A binder that docks on helices must recognize mostly side chains, because the backbone's polar groups are largely paired with one another. On the E component of the type III secretion needle from Rhodobacterales, those side chains mix hydrocarbon with amides and charges. The chemical problem is to cover the nonpolar groups without stripping the polar ones of water and leaving them unpartnered.

Target sequence, possibly one domain of the protein: MTTLPDPRIEACAKARLIETRAQAIAGFARQLSDIRDPTSIQPEEWVSYSQSLEALLKEITDDVETVISKAQHAI

Starting antibody Fv: VH: EVQLVESGGGLVQPGGSLRLSCAASGFTISDYYMHWVRQAPGKGLEWVAVVVPEDGKTNYADSVKGRFTISADTSKNTAYLQMNSLRAEDTAVYYCSRSGKSSRWRFDYWGQGTLVTVSS VL: DIQMTQSPSSLSASVGDRVTITCRASQDYTFLLAWYQQKPGKAPKLLIYSNSILQSGVPSRFSGSRSGTDFTLTISSLQPEDFATYYCQQYDFYSDRYTFGQGTKVEIK

The predicted pose of the binder on its target:
Amino acid sequence: MTTLPDPRIEACAKARLIETRAQAIAGFARQLSDIRDPTSIQPEEWVSYSQSLEALLKEITDDVETVISKAQHAI
Amino acid sequence: EVQLVESGGGLVQPGGSLRLSCAASGFTISDYYMHWVRQAPGKGLEWVAVVVPEDGKTNYADSVKGRFTISADTSKNTAYLQMNSLRAEDTAVYYCSRSGKSSRWRFDYWGQGTLVTVSS
Amino acid sequence: DIQMTQSPSSLSASVGDRVTITCRASQDYTFLLAWYQQKPGKAPKLLIYSNSILQSGVPSRFSGSRSGTDFTLTISSLQPEDFATYYCQQYDFYSDRYTFGQGTKVEIK
Repeated sequence: MTTLPDPRIEACAKARLIETRAQAIAGFARQLSDIRDPTSIQPEEWVSYSQSLEALLKEITDDVETVISKAQHAI
Repeated sequence: EVQLVESGGGLVQPGGSLRLSCAASGFTISDYYMHWVRQAPGKGLEWVAVVVPEDGKTNYADSVKGRFTISADTSKNTAYLQMNSLRAEDTAVYYCSRSGKSSRWRFDYWGQGTLVTVSS
Repeated sequence: DIQMTQSPSSLSASVGDRVTITCRASQDYTFLLAWYQQKPGKAPKLLIYSNSILQSGVPSRFSGSRSGTDFTLTISSLQPEDFATYYCQQYDFYSDRYTFGQGTKVEIK
């Protein structure tokens, strides 16, 4: 018999993922600010960085919606 | 020409210690990040540790934290790995590698490795 | 820690074949990957970094891509010198750590 997940536990797990992703983005931004020679970064590498950041931000947005939904069910 | 030459490997009993050296030439280690990566016989690659020689900052894999210490001597252009409390699972070829300050997520040059065998 | 799962663990292929190797990240905040080639008794050699960018001197038959948590190395037409073991490697900006996949051995069919 399979039990349904507790919405509060799932919301907390998703909130931890949001925090970790935000910290990863902040870490990446910090490393970019430490670059001494920006010409050492190839243009296609800048595109790859932008696409990766966009994907992470989309995952954060989707998980915020999940946290809101789980919190509503926990009332 | 960029070269990395590892030394200090050998046979050691469990609980023992070894110190590995990575002599660098063709570049100045204080301009880079220096890494140790190991490969157990017949197994894959495992990152072990990093040092930033310019400021001495370090990080370690969980499997070695508290037992291994990475360091650098910029006057000798050499990185070191002090390995204490060695276990059988530490048996591996140990490679030295570098990454750039603008590109720390890639290892562009590697040494040929030095074998550490931990056996009773 | 982020885990990188490579698939397949080994494959057999003929010269001229298109070969695809996949790494899957255990966490969706992994977003930069490097690929390495290793021949027996030799140190690894960097092929691709930042998911899709070829290292200088690497033939154009090698390419890399990303879709979500799946990262792919493709060899468009396998050559005799391409029989080797391939590793992916990620850098975790959150933990400041590095993780390799377990490797994919490419053998002569």

All structures here are predicted, and the verdicts on binding are computed from them rather than measured. Numbering is sequential along each chain. Binder residues are marked heavy or light, and each variant is made from and compared with the incumbent, the best design so far.

## Variant 1

Heavy serine 102 to asparagine, with light phenylalanine 31 to leucine, raises predicted affinity sharply and gives a new incumbent. The starting antibody cannot be placed reliably on the target. Now light Leu31 nestles among target Ala24, Phe28, Ser52, Leu53 and Leu56, with a backbone hydrogen bond to Ser52, while heavy Asn102 rests on target Ile35. Leucine may fit this largely nonpolar patch better than a rigid ring, but neither replacement is tested alone.

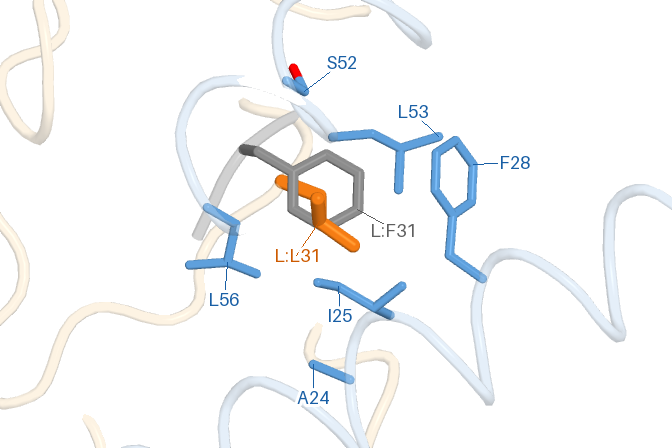
Light phenylalanine 31 (gray) to leucine (orange), with target residues including Ala24, Phe28, Leu53 and Leu56 in blue. The close-ups each come from a single predicted structure, whose polar contacts are dashed; the description keeps to bonds found in a majority of the models.

## Variant 2

With light serine 50 to histidine and light asparagine 51 to histidine, predicted affinity falls steeply. In the incumbent, light Ser50 hydrogen-bonds to target Glu45 and, through backbone, to Ser48, and light Asn51 bonds to target Ser52. The variant has no dependable binding geometry, perhaps because rings cannot reproduce these close polar contacts.

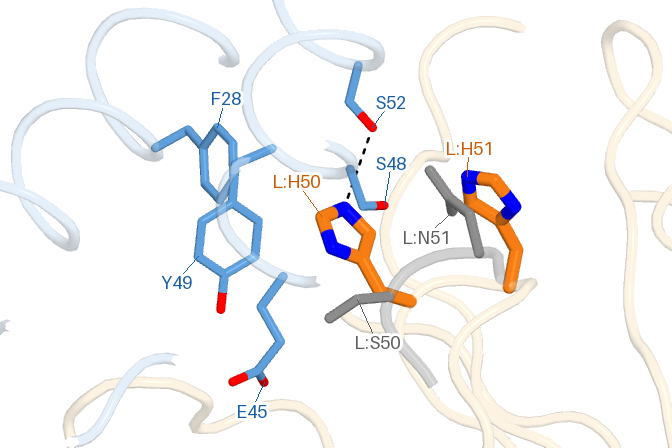
Light serine 50 and asparagine 51 to histidine, beside target Glu45, Ser48 and Ser52.

## Variant 3

Light leucine 32 to proline, paired with light serine 50 to asparagine, ranks far lower. Light Leu32 covers target Phe28 and Tyr49 in the incumbent, whereas the variant's placement is uncertain. Proline could distort the loop and uncover those rings, or asparagine could upset the bond to target Glu45.

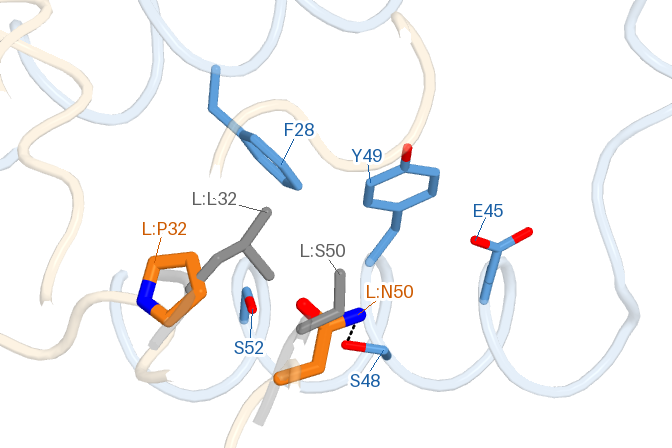
Light leucine 32 to proline and serine 50 to asparagine, near target Phe28, Glu45 and Tyr49.

## Variant 4

The variant combining light tyrosine 29 to isoleucine and light serine 50 to glycine is predicted to bind far more weakly. No trustworthy complex emerges. Isoleucine removes a ring that lies across target Thr20, Arg21, Ala24 and Leu56, and glycine removes the hydroxyl available to target Glu45. Either loss could be responsible.

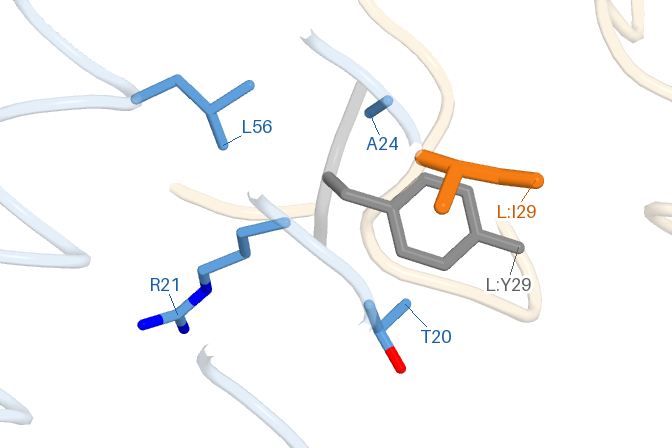
Light tyrosine 29 to isoleucine, with target Thr20, Arg21, Ala24 and Leu56.

## Variant 5

Light tyrosine 49 to glycine and light phenylalanine 93 to proline together decrease predicted affinity greatly. The tyrosine leans on target Glu45, and the phenylalanine spans target Ala24, Gly27, Phe28 and Gln31, where the small alanine and glycine plausibly leave room for a ring. With both aromatics gone, the antibody no longer docks convincingly.

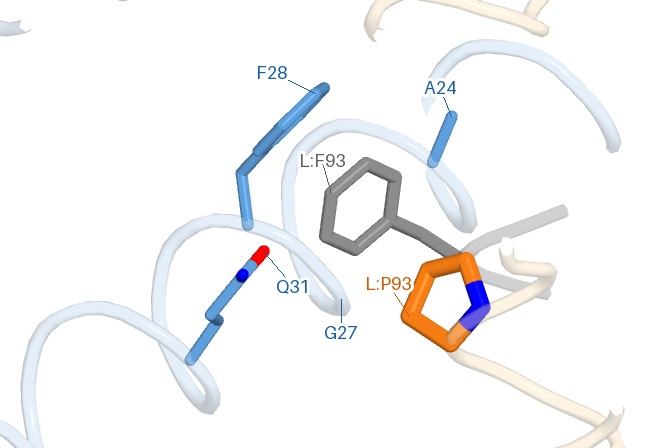
Light phenylalanine 93 to proline, against target Ala24, Gly27, Phe28 and Gln31.

## Variant 6

Light tyrosine 29 to isoleucine, now with light phenylalanine 93 to tyrosine, is expected to hurt badly. Both original rings touch target Ala24, and the variant's contacts cannot be assigned reliably. The added hydroxyl may be hard to bury, but the isoleucine shared with variant 4 could account for both results.

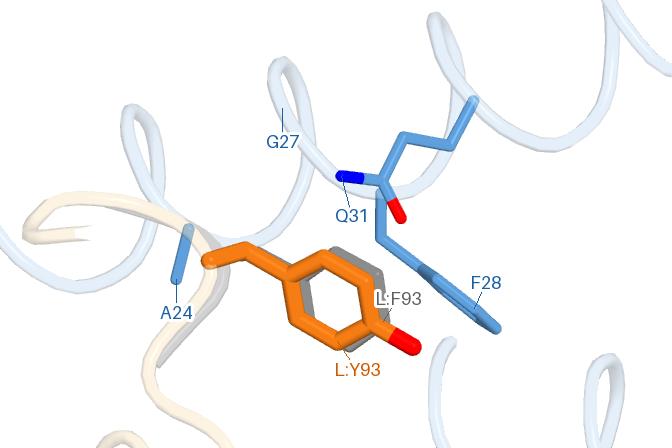
Light phenylalanine 93 to tyrosine, against target Ala24, Gly27, Phe28 and Gln31.

## Variant 7

Predicted affinity falls sharply with the single replacement of light isoleucine 53 to glutamine. Isoleucine lies against target Glu44 and Glu45, and without it the binding geometry becomes uncertain. This incumbent may depend on a compact nonpolar side chain meeting the hydrocarbon stems of those glutamates.

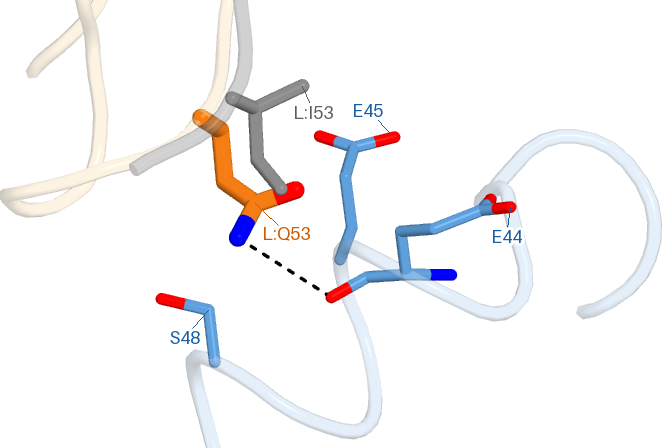
Light isoleucine 53 to glutamine, near target Glu44, Glu45 and Ser48.

## Variant 8

Predicted affinity increases with light tyrosine 94 to isoleucine, and the replacement is carried forward. Tyrosine lies only against target Gln23, while isoleucine also reaches Thr20 and Ala24. The smaller, branched side chain appears to follow the helix surface more closely.

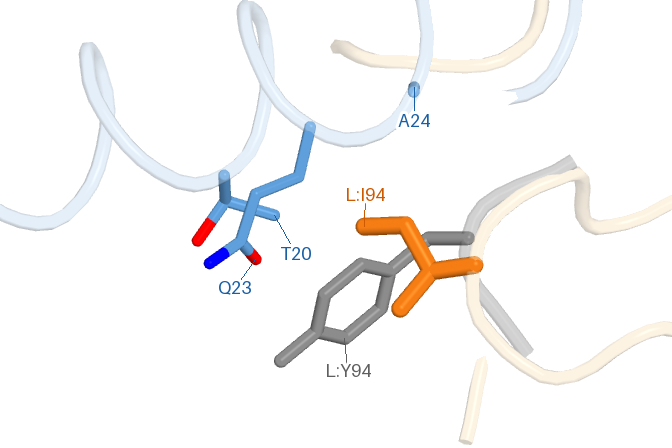
Light tyrosine 94 to isoleucine, with target Thr20, Gln23 and Ala24.

## Variant 9

Heavy lysine 101 to tyrosine, with light tyrosine 49 to arginine, ranks higher and becomes the incumbent. The lysine has no lasting target contact, but heavy Tyr101 rests on target Arg36, whose backbone also gains a hydrogen bond from heavy Asn102. In the framework, light Arg49 keeps the contact with target Glu45, adds a salt bridge to it and hydrogen-bonds to target Gln42. Charge pairing and added surface may both contribute.

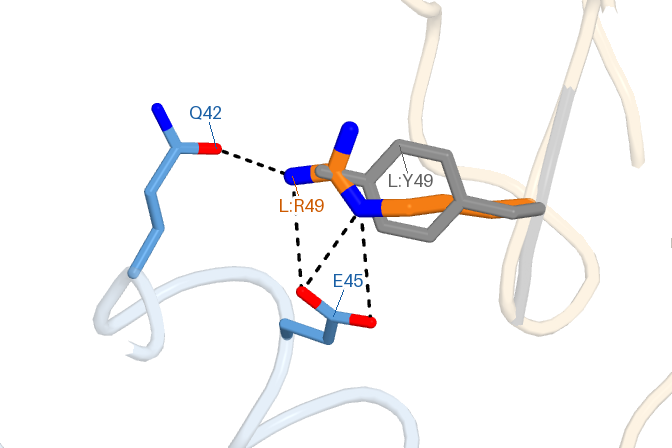
Light tyrosine 49 to arginine, beside target Gln42 and Glu45.

## Variant 10

Light tyrosine 91 to leucine lowers predicted affinity. Tyrosine both contacts and hydrogen-bonds to target Gln31, which leucine only grazes. Heavy Trp105 also loses its bond to Gln31, and light Leu31 leaves target Ala24. New contacts from heavy Asn102 to target Asp37, Ser40 and Ile41 do not compensate, suggesting that the Gln31 amide needs its polar partners.

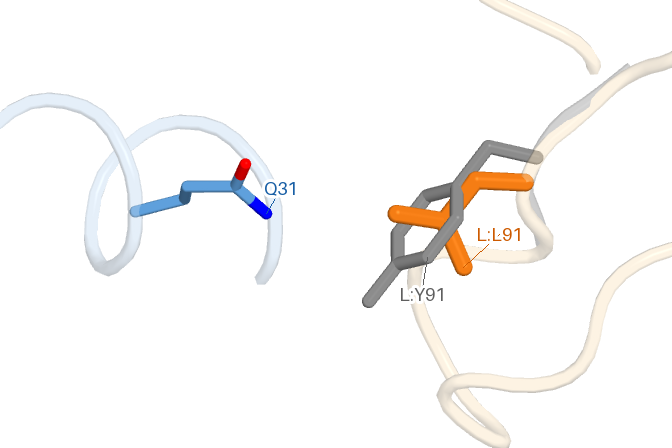
Light tyrosine 91 to leucine, next to target Gln31.

## Variant 11

Light serine 52 to aspartate and light isoleucine 53 to glutamine leave predicted affinity about level. Both new residues hydrogen-bond to target Ser48, which the serine merely brushes. Glutamine retains the contacts with target Glu44 and Glu45 and bonds to the Glu44 backbone. Meanwhile, light Arg49 and Ser50 lose their respective bonds to target Gln42 and Ser48. The glutamine so costly in variant 7 is thus tolerated, possibly owing to the aspartate or to the replacements adopted since.

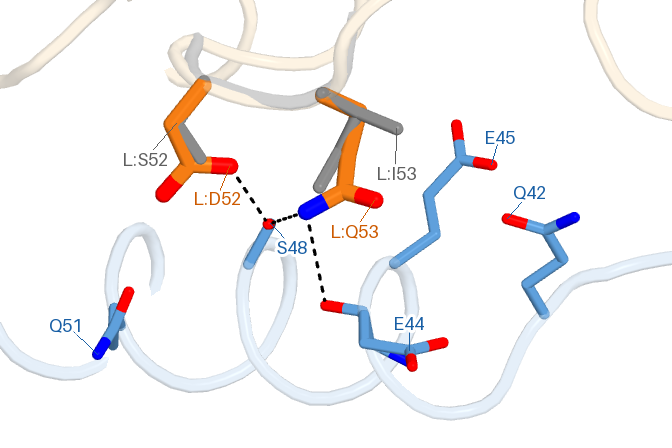
Light serine 52 to aspartate and isoleucine 53 to glutamine, near target Glu44, Glu45 and Ser48.

## Variant 12

With heavy asparagine 102 to isoleucine and light serine 50 to threonine, the antibody is predicted to bind much more weakly. Isoleucine keeps target Ile35 and reaches Ile41 but gives up the bond to the Arg36 backbone. Threonine preserves serine's hydrogen bonds while its packing shifts from target Glu45 to Ser48 and Tyr49. Light Arg49 gains a salt bridge to target Glu44 but loses its Gln42 bond and its packing against Glu45. These modest exchanges do not readily explain so large a fall.

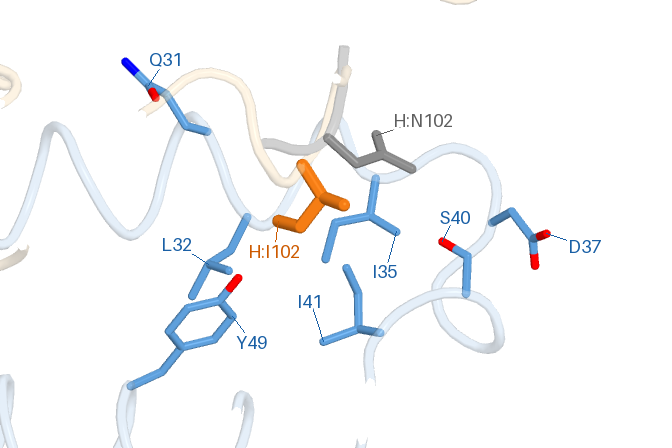
Heavy asparagine 102 to isoleucine, among target Ile35, Asp37, Ser40 and Ile41.

## Variant 13

Heavy glutamate 54 to tryptophan ranks about equally, so the incumbent stands. Both side chains only skim target Arg36, suggesting a peripheral position. Added bonds from heavy Asn102 to target Ser40 and the Asp37 backbone bring no evident benefit.

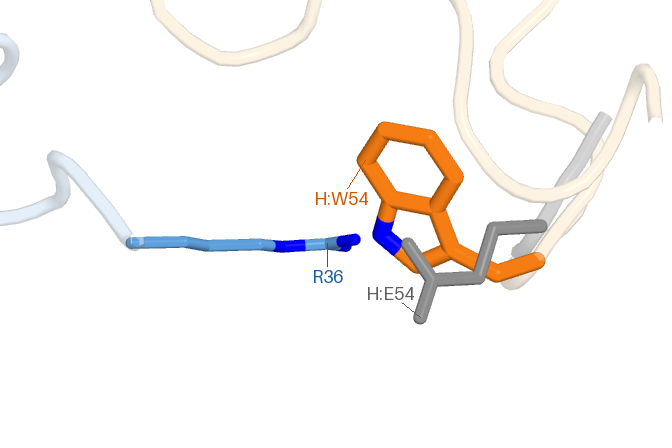
Heavy glutamate 54 to tryptophan, near target Arg36.

## Variant 14

Predicted affinity hardly moves with heavy arginine 104 to proline and light serine 52 to aspartate. Proline relinquishes most of arginine's contact with target Gln31. Aspartate gains a hydrogen bond to target Ser48 as light Ser50 loses one, and heavy Asn102 bonds to target Ser40. Gains and losses may cancel.

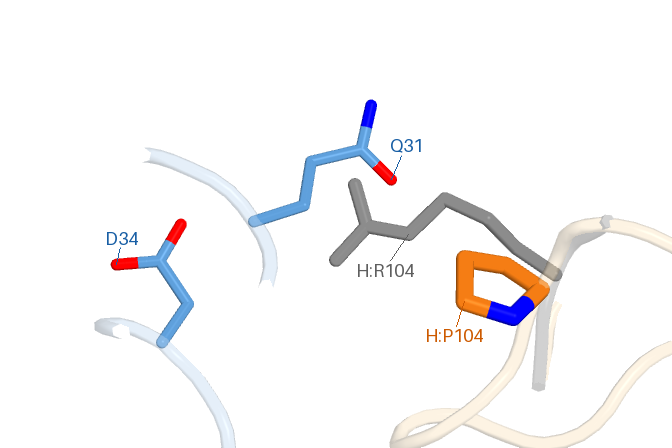
Heavy arginine 104 to proline, with target Gln31 and Asp34.

## Variant 15

Heavy tyrosine 101 to phenylalanine, with light serine 52 to arginine, is expected neither to help nor to hurt. Phenylalanine still rests on target Arg36, so the hydroxyl seems dispensable. Arginine outreaches serine, contacting target Ser48 and bonding to Gln51, perhaps too near solvent to matter.

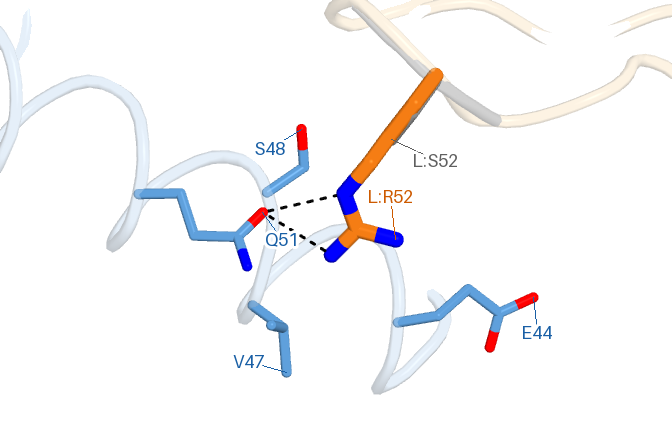
Light serine 52 to arginine, alongside target Glu44, Val47, Ser48 and Gln51.

## Variant 16

Heavy tyrosine 101 to tryptophan and light serine 52 to histidine leave the ranking essentially unchanged. Tryptophan maintains the contact with target Arg36, and histidine meets target Ser48 more fully than serine does. Heavy Asn102 gains contacts with target Asp37, Ser40 and Ile41, while heavy Arg104 parts from target Gln31. Ring size at heavy 101 appears to matter little.

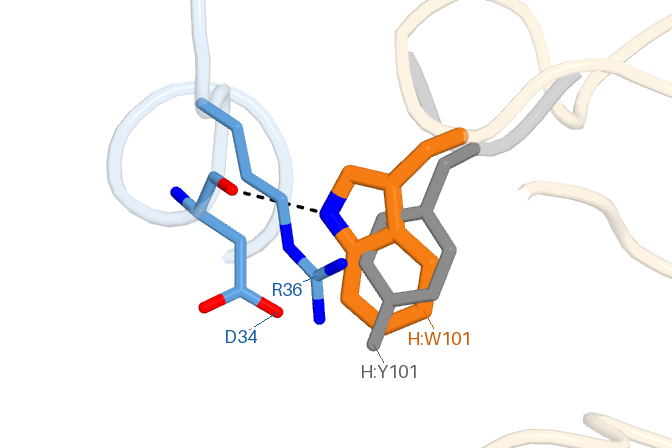
Heavy tyrosine 101 to tryptophan, beside target Asp34 and Arg36.

## Variant 17

For light serine 50 to histidine with light isoleucine 53 to histidine, predicted affinity decreases steeply. Both original residues engage target Glu45, and the variant yields no reliable arrangement. Crowding is a plausible cause, as in variant 2, although neither histidine can be singled out.

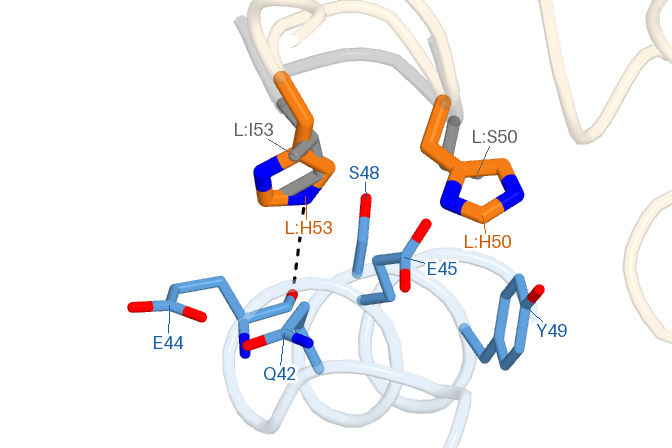
Light serine 50 and isoleucine 53 to histidine, near target Glu44, Glu45, Ser48 and Tyr49.

## Variant 18

Heavy glutamate 54 to aspartate with light serine 52 to asparagine holds predicted affinity roughly steady. Either acid scarcely reaches target Arg36, and asparagine only brushes target Ser48 and Gln51, consistent with both positions lying at the rim.

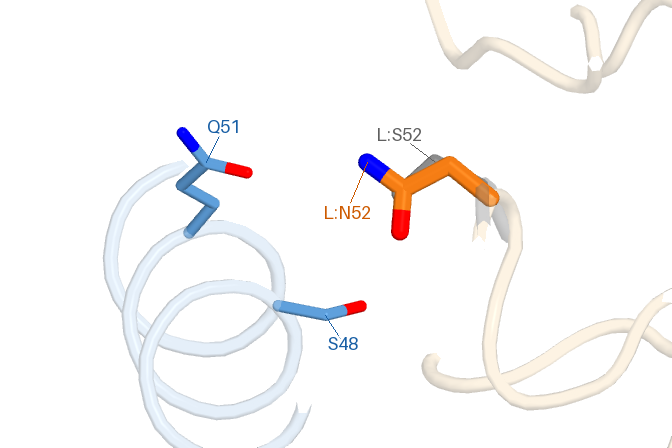
Light serine 52 to asparagine, with target Ser48 and Gln51.

## What the target asks of a binder

The best design is variant 9, which includes the replacements of variants 1 and 8. It ranks far higher than the start, and its interface is predicted with moderate confidence.

Final sequence: VH: EVQLVESGGGLVQPGGSLRLSCAASGFTISDYYMHWVRQAPGKGLEWVAVVVPEDGKTNYADSVKGRFTISADTSKNTAYLQMNSLRAEDTAVYYCSRSGYNSRWRFDYWGQGTLVTVSS VL: DIQMTQSPSSLSASVGDRVTITCRASQDYTLLLAWYQQKPGKAPKLLIRSNSILQSGVPSRFSGSRSGTDFTLTISSLQPEDFATYYCQQYDFISDRYTFGQGTKVEIK

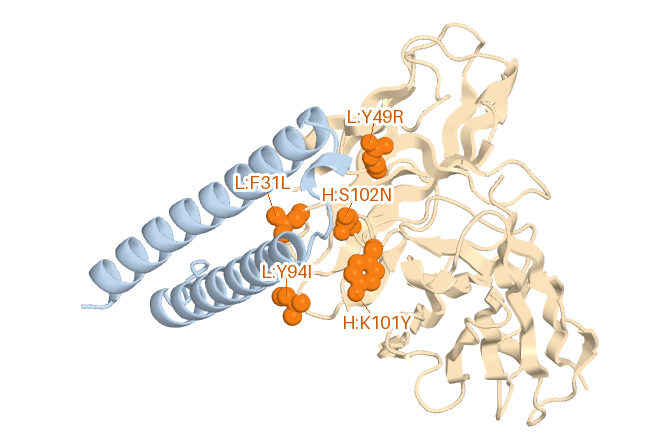
The final complex, with the target pale blue, the binder pale orange and side chains that differ from the start as orange spheres.

The predictions favor a nonpolar center over target Ala24, Phe28 and Tyr49, built from light Leu31, Leu32 and Phe93 and heavy Trp105. A ring at light 29 and a branched aliphatic side chain at light 94 extend it toward target Thr20.

Around this center they favor matched polar groups. Light Tyr91, light Asp96 and heavy Trp105 hydrogen-bond to target Gln31, and light Asp28 pairs with target Arg21. Light Arg49, light Ser50 and heavy Arg106 converge on target Glu45. The target loop at Ile35 and Arg36 suits an aromatic residue at heavy 101 beside asparagine at heavy 102.

The predictions argue against stripping the light chain's contact rings at 29 and 93, putting proline in the nonpolar center or leaving target Gln31 short of partners. Light Ser50 is best retained: every variant replacing it ranks far lower, though each carries a second change. Isoleucine is the safer choice at light 53, where tolerance depends on context. Heavy 54 and light 52 accept varied chemistry, but nothing tried there raises predicted affinity.